# Designing a minibinder for a bacterial DUF721 domain-containing protein

Target sequence: MPSTLPAVGLYAEQKRLSQATLARWRSWPTTDQQALLTVAQELRLGENHLRDFLDWLEEIVLRDGGSIAAVLQQPAVRRALKLGRSRNDKLKAVKDALRRLRYPEIARLEHELQTCVKALALGPQVRVAFPPAFEGDEVTLEVRVKSAKDLDAVVSRIRQRLTDGTFQRLFELLDEA

Starting minibinder: MSLDELIAIFAAHGLRVRRDPRPSVSRGKPSSASVRFTVSPDGTLHLLPYHGRDGRSYRLEFEARDRDRARRRR

Here is the predicted structure of the unmutated complex.
């Protein structure tokens, strides 16, 4: 059975990873070490990002069981790695995918909230922001003002959504969080 | 856009304004191209600090229903 020790060790030397980070990574099963190494090489993960990945992957496996290699094969992670975009965009996408796997109730809530935002149909000038960590009962609307007529139309839609129950569903979701 | 124009637009759609009589004073540039406000579960809108052309920040509250007006008109 070939050891991943030289390859992980060589990567750690090249990236000047701390001994604590290297020891933690090497404590994993060999298959898991290799799976993360492939991702780390593609994204050029340094110490800080690698520690974040170790934290998230260990927490996902601790909660859900299975292996780190299996988590890295999840469709959301595979899609993020296969984006035809810059390395930094791929890194952000992989981090977002892992965060959603680590916090599945947050990811579900985000999806349901975005569905409600689409139903508000407030238009492209309006951005909807939720409380940090979904802790709170208010939403923030940011309206890009191009003209008084455009603002008038947006306010009309907001007034309608306040009375027709569309906002109520959004607040019910936040209260469940 | 002026603060009065903003208030008039909201009022035209049945959103009454309450204004903090002592608005925050902000030094600096003219107002942004955006208007930001929060929406509360009871339908109240709160204008986040808005930098008007006078350089002042304002805190405004908008109600979706005109309950106080209806009481006064009984």
């Amino acid at each position: 059975m070939p050891s991943t020790l030289p390859a992980v060790g060589l990567y750690a030397e090249q990236k000047r990873l701390s001994q604590a980070t290297l020891a933690r990574w090497r404590s994993w099963p060999t298959t898991d070490q290799q799976a993360l190494l492939t991702v780390a090489q593609e994204l050029r993960l340094g110490e800080n990002h690698l520690r974040d990945f170790l934290d998230w992957l260990e927490e996902i496996v601790l909660r859900d069981g299975g292996s780190i290699a299996a988590v890295l094969q999840q469709p959301a992670v595979r899609r993020a790695l296969k984006l035809g975009r810059s390395r930094n965009d791929k890194l952000k996408a992989v981090k977002d995918a892992l965060r959603r796997l680590r916090y599945p109730e947050i990811a579900r809530l985000e999806h349901e909230l975005q569905t409600c935002v689409k139903a508000l149909a407030l238009g492209p000038q309006v951005r909807v922001a939720f409380p940090p960590a979904f802790e709170g009962d208010e939403v923030t609307l940011e309206v890009r003002v191009k003209s008084a007529k455009d603002l008038d139309a947006v306010v009309s839609r907001i007034r309608q959504r306040l009375t027709d129950g569309t906002f109520q569903r959004l607040f019910e979701l936040l209260d469940e969080a | 856009m002026s603060l009065d124009e903003l208030i008039a637009i909201f009022a035209a759609h049945g959103l009454r304004v309450r204004r903090d009589p002592r608005p925050s004073v902000s030094r600096g540039k003219p107002s942004s191209a955006s208007v930001r406000f929060t929406v509360s579960p009871d339908g109240t809108l709160h204008l986040l600090p808005y930098h008007g052309r006078d350089g002042r920040s304002y805190r405004l509250e908008f109600e979706a229903r005109d309950r106080d007006r209806a009481r006064r008109r009984r």

Every structure and binding effect here is a computed prediction, presumably reasonable but unmeasured.

## The binder's first helix and second strand

Q: What does L15Y do in the loop after the binder's first helix?

A: Predicted affinity rises, and this variant becomes the running best. Leucine lay against target R159, whereas tyrosine rests on target V155, perhaps covering more of that helix with its broad ring. Binder T38 also gains a hydrogen bond to target E138, and binder V39 reaches target L162.

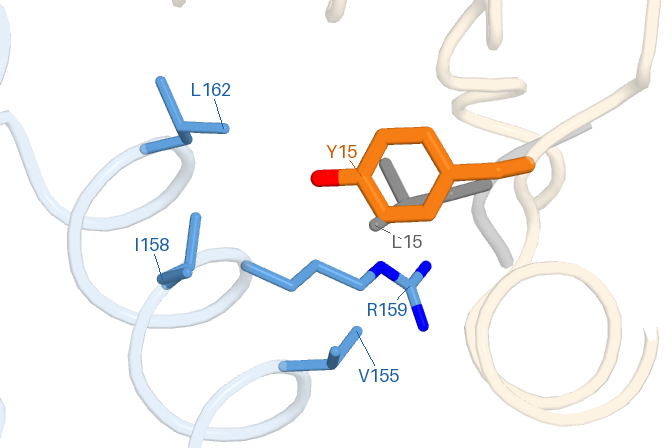
L15Y near target V155, I158, R159 and L162, with the old side chain gray, the new one orange and target residues blue. Here and below, any dashes link polar atoms that lie close in one sampled model; some don't hold up in repeat predictions, and the text doesn't count them.

Q: How does F10I + V35K + R36S + F62Y fare?

A: Predicted binding is far weaker, and no reliable complex emerges. Binder F10, V35 and R36 had touched target V155, V145 and E142, respectively, while F62 had no steady partner. Lysine may suit the nonpolar site at 35 poorly, but the substitutions cannot be judged separately.

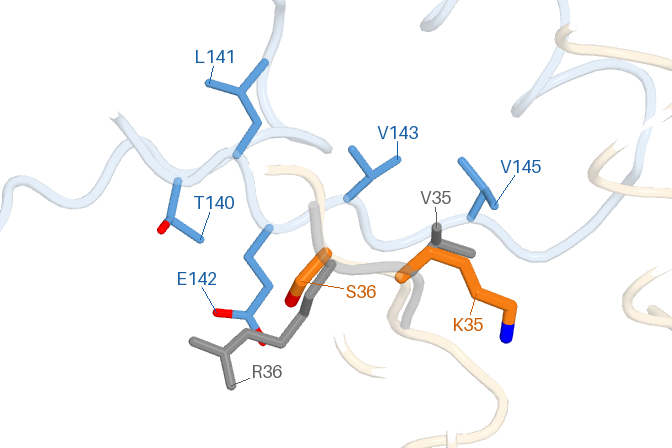
V35K + R36S beside target L141, E142, V143 and V145.

Q: What about A33S, on the binder's second strand?

A: The predicted effect is neutral, so it is not kept. Both residues form a backbone hydrogen bond with target V145, which needs no particular side chain.

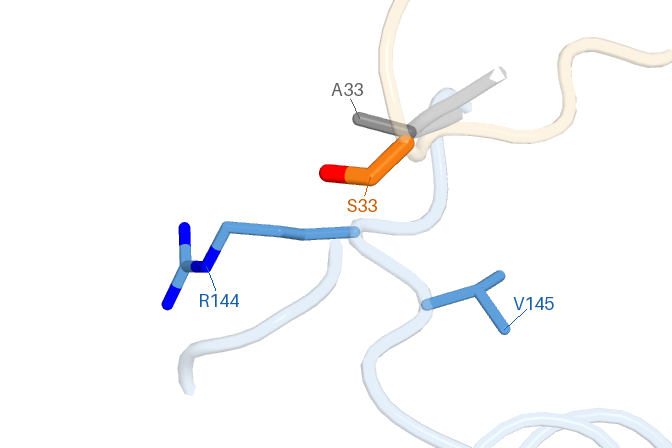
A33S beside target R144 and V145.

Q: What happens with F37L + T38V, further along that strand?

A: Predicted affinity barely moves, and the running best stands. Leucine keeps the backbone bond to target L141 but loses the ring's packing against target L141, V143 and I158. Binder L45 now touches I158, possibly compensating. Valine still contacts target E138, though it lacks threonine's hydroxyl for the hydrogen bond.

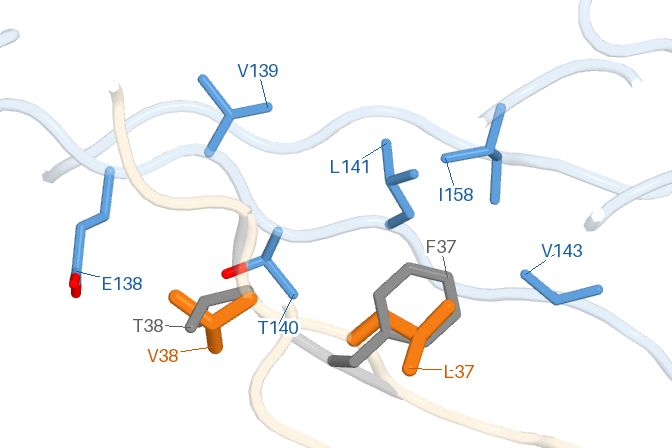
F37L + T38V near target E138, L141, V143 and I158.

## The second strand and its neighbors

Q: What comes of T38V + P41K?

A: This variant is expected to be a weaker binder. Lysine keeps proline's loop contacts with target D137 and F171, adding a backbone bond to D137 and a salt bridge to target D175. However, binder positions 38 and 40 lose their hydrogen bonds to target E138, and binder Y15 and V39 lose some packing. These losses may outweigh the gains.

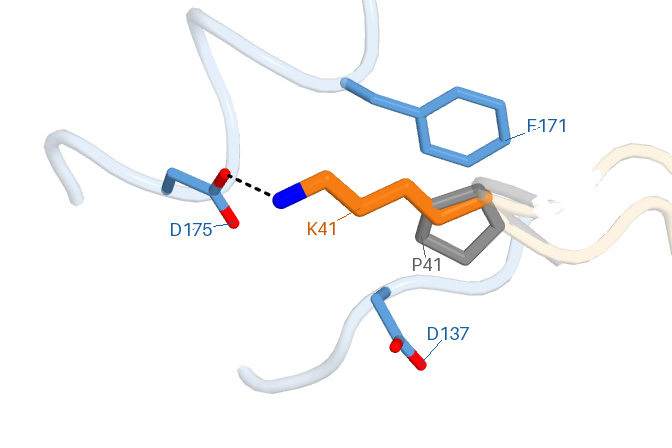
P41K near target D137, F171 and D175.

Q: And Y15L + P23Y + T38V + L48F?

A: Predicted affinity falls sharply, with no dependable binding arrangement. The variant undoes the helpful tyrosine and removes the hydroxyl facing target E138. Binder P23 had no steady contact and L48 only grazed target T140, so the old contacts say little about those two substitutions.

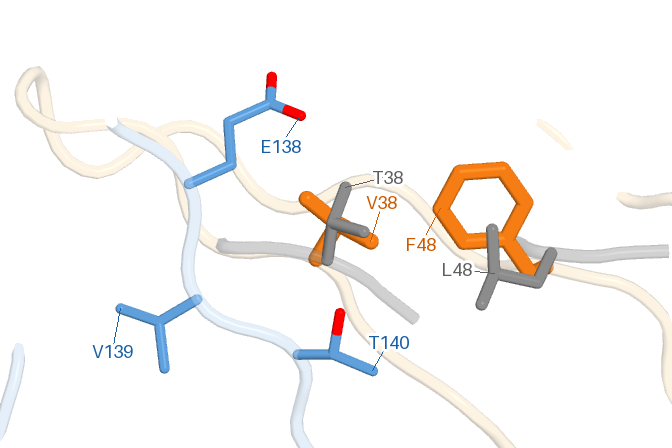
T38V + L48F near target E138, V139 and T140.

Q: What does F37A do alone?

A: The predicted effect is strongly negative. The backbone bond to target L141 survives, but the packing on target L141, V143 and I158 disappears, and binder Y15 and S34 lose contacts too. Alanine probably leaves a hollow that the larger leucine could partly fill.

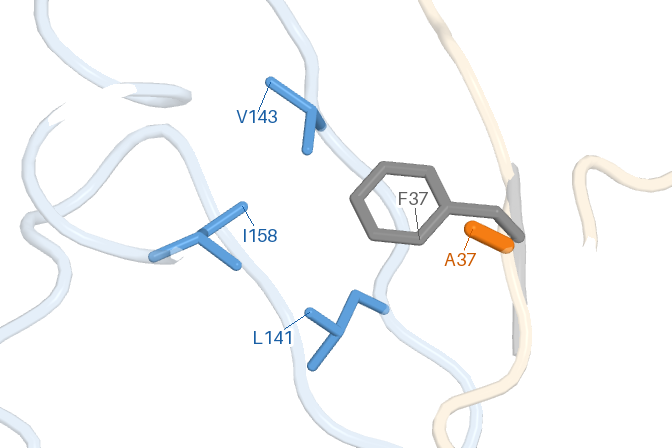
F37A beside target L141, V143 and I158.

Q: How does I9V + A33S + F37L + P41K compare?

A: Predicted binding is stronger, and all four substitutions enter the running best. In the first helix, valine keeps isoleucine's contacts with target A148, L151 and D152 and adds V155. Binder S33 and L37 retain their backbone bonds, and L45 again meets target I158 as the ring's packing goes. Binder K41 bonds to the backbone of target D137 and pairs with D175, this time with S40 still bonded to target E138. No single substitution can be credited.

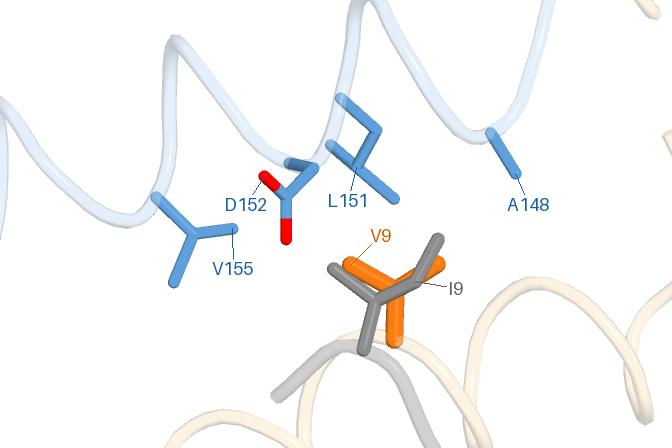
I9V against target A148, L151, D152 and V155.

Q: What is the effect of T38V by itself?

A: Predicted affinity falls. In this background, threonine and valine both simply pack on target E138. Binder S40 loses its hydrogen bond to E138 and binder V39 leaves target V139, while packing improves elsewhere. A small shift of the strand may be responsible.

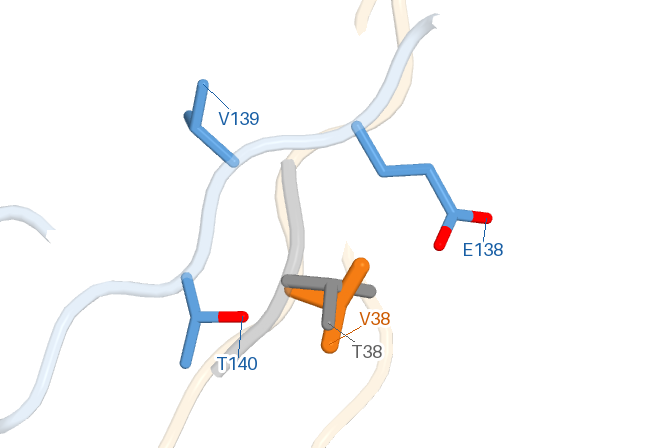
T38V beside target E138, V139 and T140.

Q: Where does F10M + V35S + F62I + R69H lead?

A: This variant is expected to be a much weaker binder. Methionine still touches target V155, serine keeps the backbone bond to target V143, and binder positions 62 and 69 have no steady contacts before or after. Binder R36 even gains a salt bridge to target E142. The contacts do not explain the drop, though serine's weaker preference for strands could contribute.

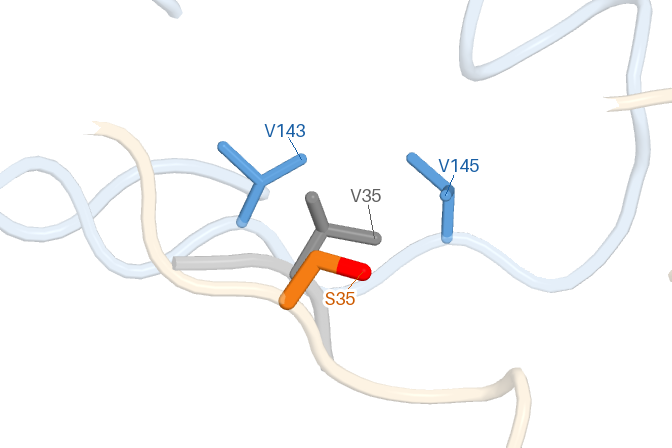
V35S beside target V143 and V145.

Q: What follows from L37K + K41R?

A: Predicted binding is far weaker, and the model finds no trustworthy complex. Arginine preserves the charge that paired with target D175. Lysine at 37 is the likelier problem, since it brings a charge toward the nonpolar patch of target L141, V143 and I158.

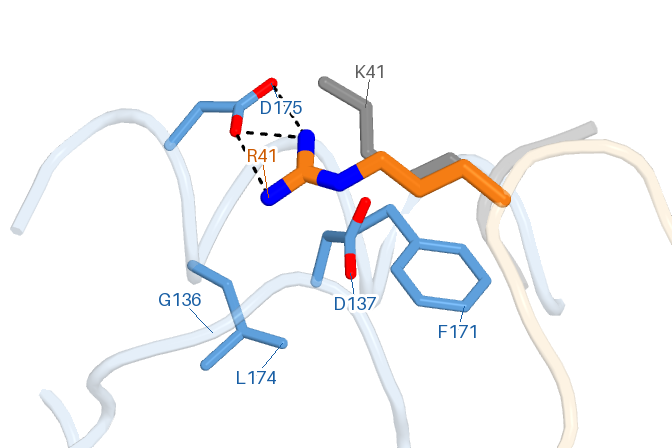
K41R near target D137, F171 and D175.

## The third strand and nearby positions

Q: What does G43V do on the binder's third strand?

A: The predicted effect is strongly negative, leaving the binder's placement uncertain. Glycine only brushed target L162. Valine may crowd that spot, or resist a backbone shape that glycine adopts easily.

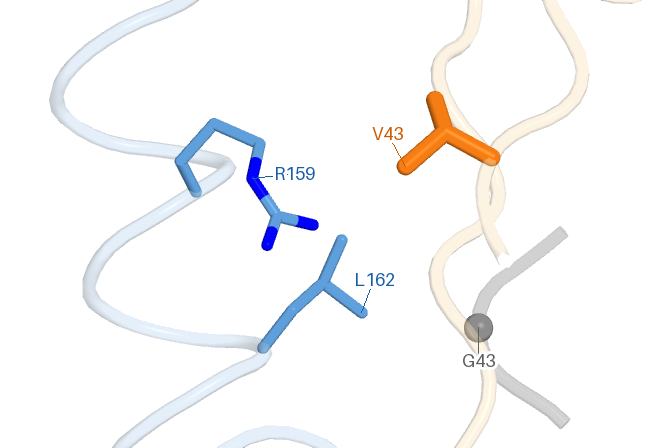
G43V near target R159 and L162, with the variant overlaid on the earlier design's pose.

Q: What about L45A + R69E?

A: Predicted affinity drops steeply, and no convincing complex forms. Binder L45 packed on target I158, which alanine is probably too short to reach. Binder R69 had no steady contact, although its charge reversal could also matter.

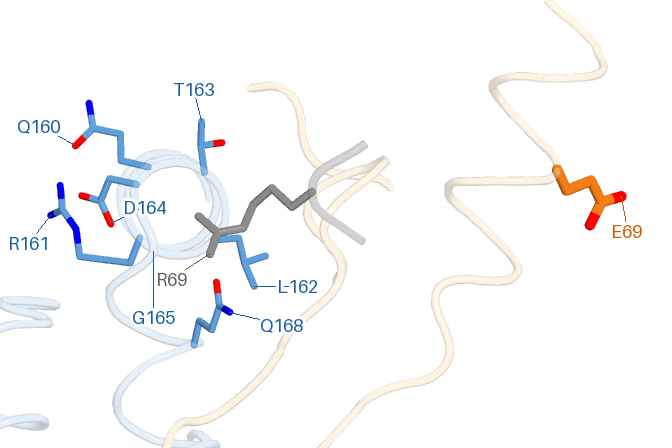
R69E near target R161, T163 and D164, with the variant overlaid on the earlier design's pose.

Q: How does S40T + L45Q turn out?

A: It is expected to be a far weaker binder, again without a reliable placement. Threonine retains a hydroxyl like the one bonded to target E138, whereas glutamine puts a polar group where leucine met target I158. Both variants at 45 suggest a need for nonpolar bulk, but neither isolates it.

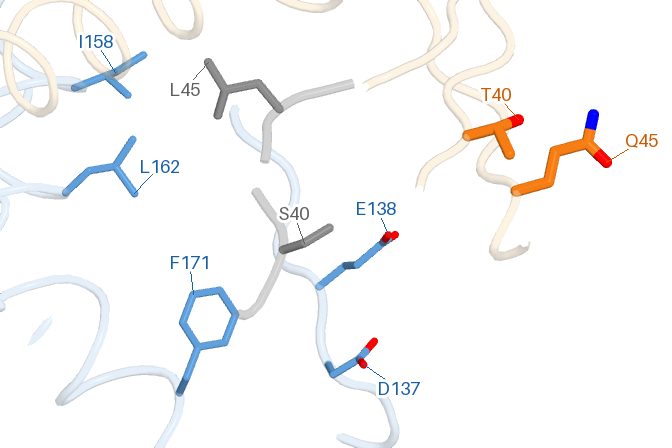
S40T + L45Q near target E138, I158 and L162, with the variant overlaid on the earlier design's pose.

## The paired strands and the binder's periphery

Q: What does K41R do alone?

A: Predicted binding is essentially unchanged, so lysine stays. Arginine keeps the salt bridge to target D175 and the packing on F171, though the contacts with target D137 and binder S40's bond to E138 disappear. This tolerance supports L37K as the main trouble in the earlier pair.

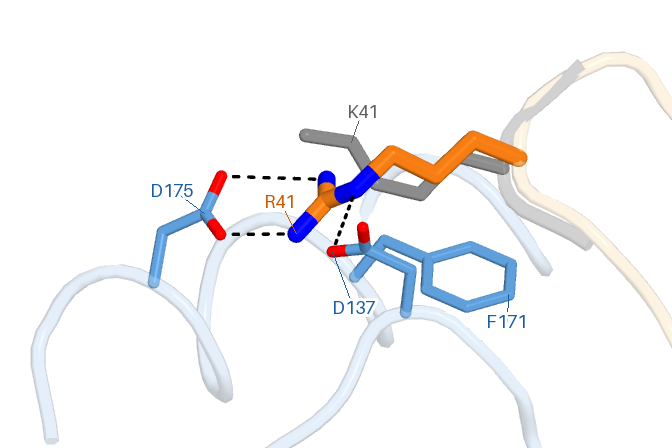
K41R beside target D137, F171 and D175.

Q: What happens with T38V + P49E?

A: The predicted effect is positive, and the pair joins the running best. Valine packs on target E138 as threonine did, and binder S40 again loses its bond there. Binder H13 trades a hydrogen bond to the backbone of target D152 for one to R159, and binder V39 exchanges packing on target V139 for L162.

Because T38V alone was unfavorable in the same background, P49E appears to make the difference. Neither residue at 49 has a steady target contact, so the benefit may be indirect: removing proline restores a backbone NH and could regularize the third strand.

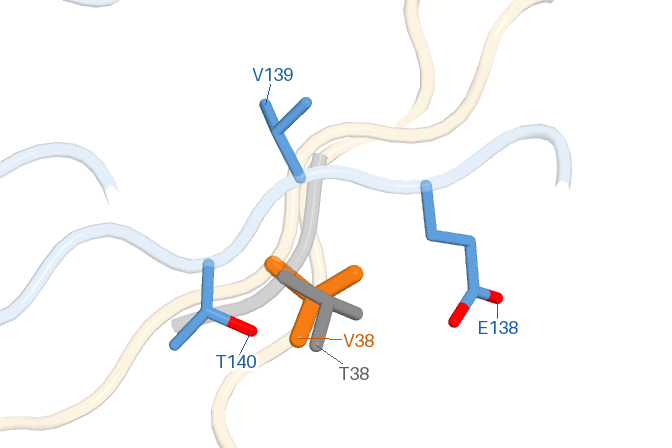
T38V near target E138, V139 and T140.

Q: Does D68R, in a binder loop, matter?

A: Predicted affinity holds about level, and the substitution is left out. Neither side chain makes steady contact with the target, which probably explains why the charge reversal is tolerated.

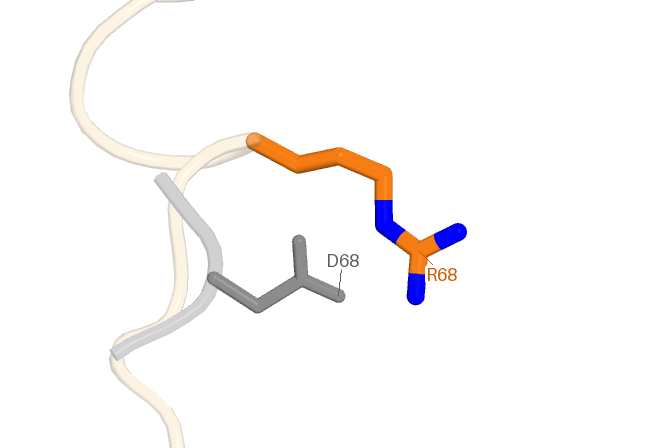
D68R, with the old binder overlaid on the new pose and no target residue near enough to draw.

Q: What does V35Y do on the second strand?

A: Predicted binding is weaker, so valine stays. Tyrosine keeps the backbone bond to target V143 and adds packing on V143 and V145. Yet binder M1 loses contact with V145, and binder H13 loses a hydrogen bond to target R159. The ring may displace its neighbors.

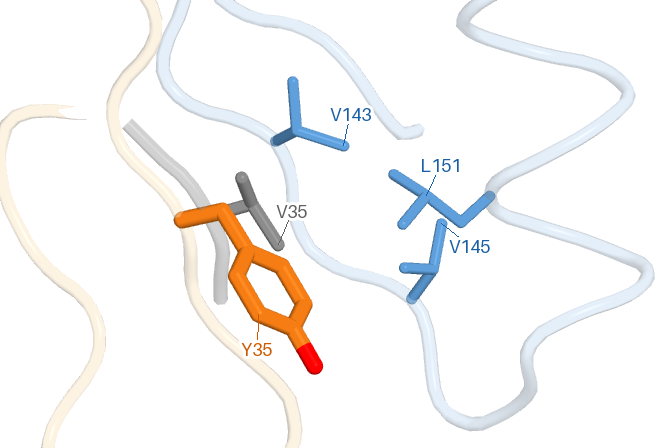
V35Y beside target V143, V145 and L151.

## What the target wants from a binder

The best design carries I9V + L15Y + A33S + F37L + T38V + P41K + P49E. It is expected to be a much stronger binder than the start, and its interface is modelled with confidence.

Its sequence is: MSLDELIAVFAAHGYRVRRDPRPSVSRGKPSSSSVRLVVSKDGTLHLLEYHGRDGRSYRLEFEARDRDRARRRR

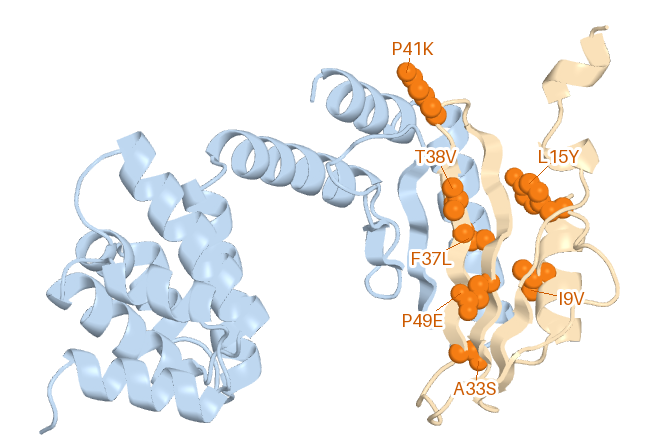
The final complex, with the target pale blue, the binder pale orange and side chains that differ from the start as orange spheres.

The predictions favor a binder that extends the target's sheet, with backbone bonds from binder positions 33, 35, 37 and 39 to target V145, V143, L141 and V139. Alanine or serine serves at 33, compact valine at 35, and leucine or phenylalanine at 37. Binder V39 packs among target L141, L162, F167 and F171, while lysine or arginine at 41 pairs with target D175.

Along the target's helix, the predicted interface uses nonpolar binder M1, L6, V9 and F10 around target A148, L151 and V155. Binder H13 hydrogen bonds to target D152 and R159, and tyrosine is favored over leucine at 15. In the third strand, the predictions favor glycine at 43 and, less certainly, leucine at 45 and glutamate at 49.

They disfavor alanine at 37, tyrosine at 35, valine at 43, and T38V without P49E. Polar or charged side chains at 35, 37 and 45 also look risky, although these appear only alongside other substitutions.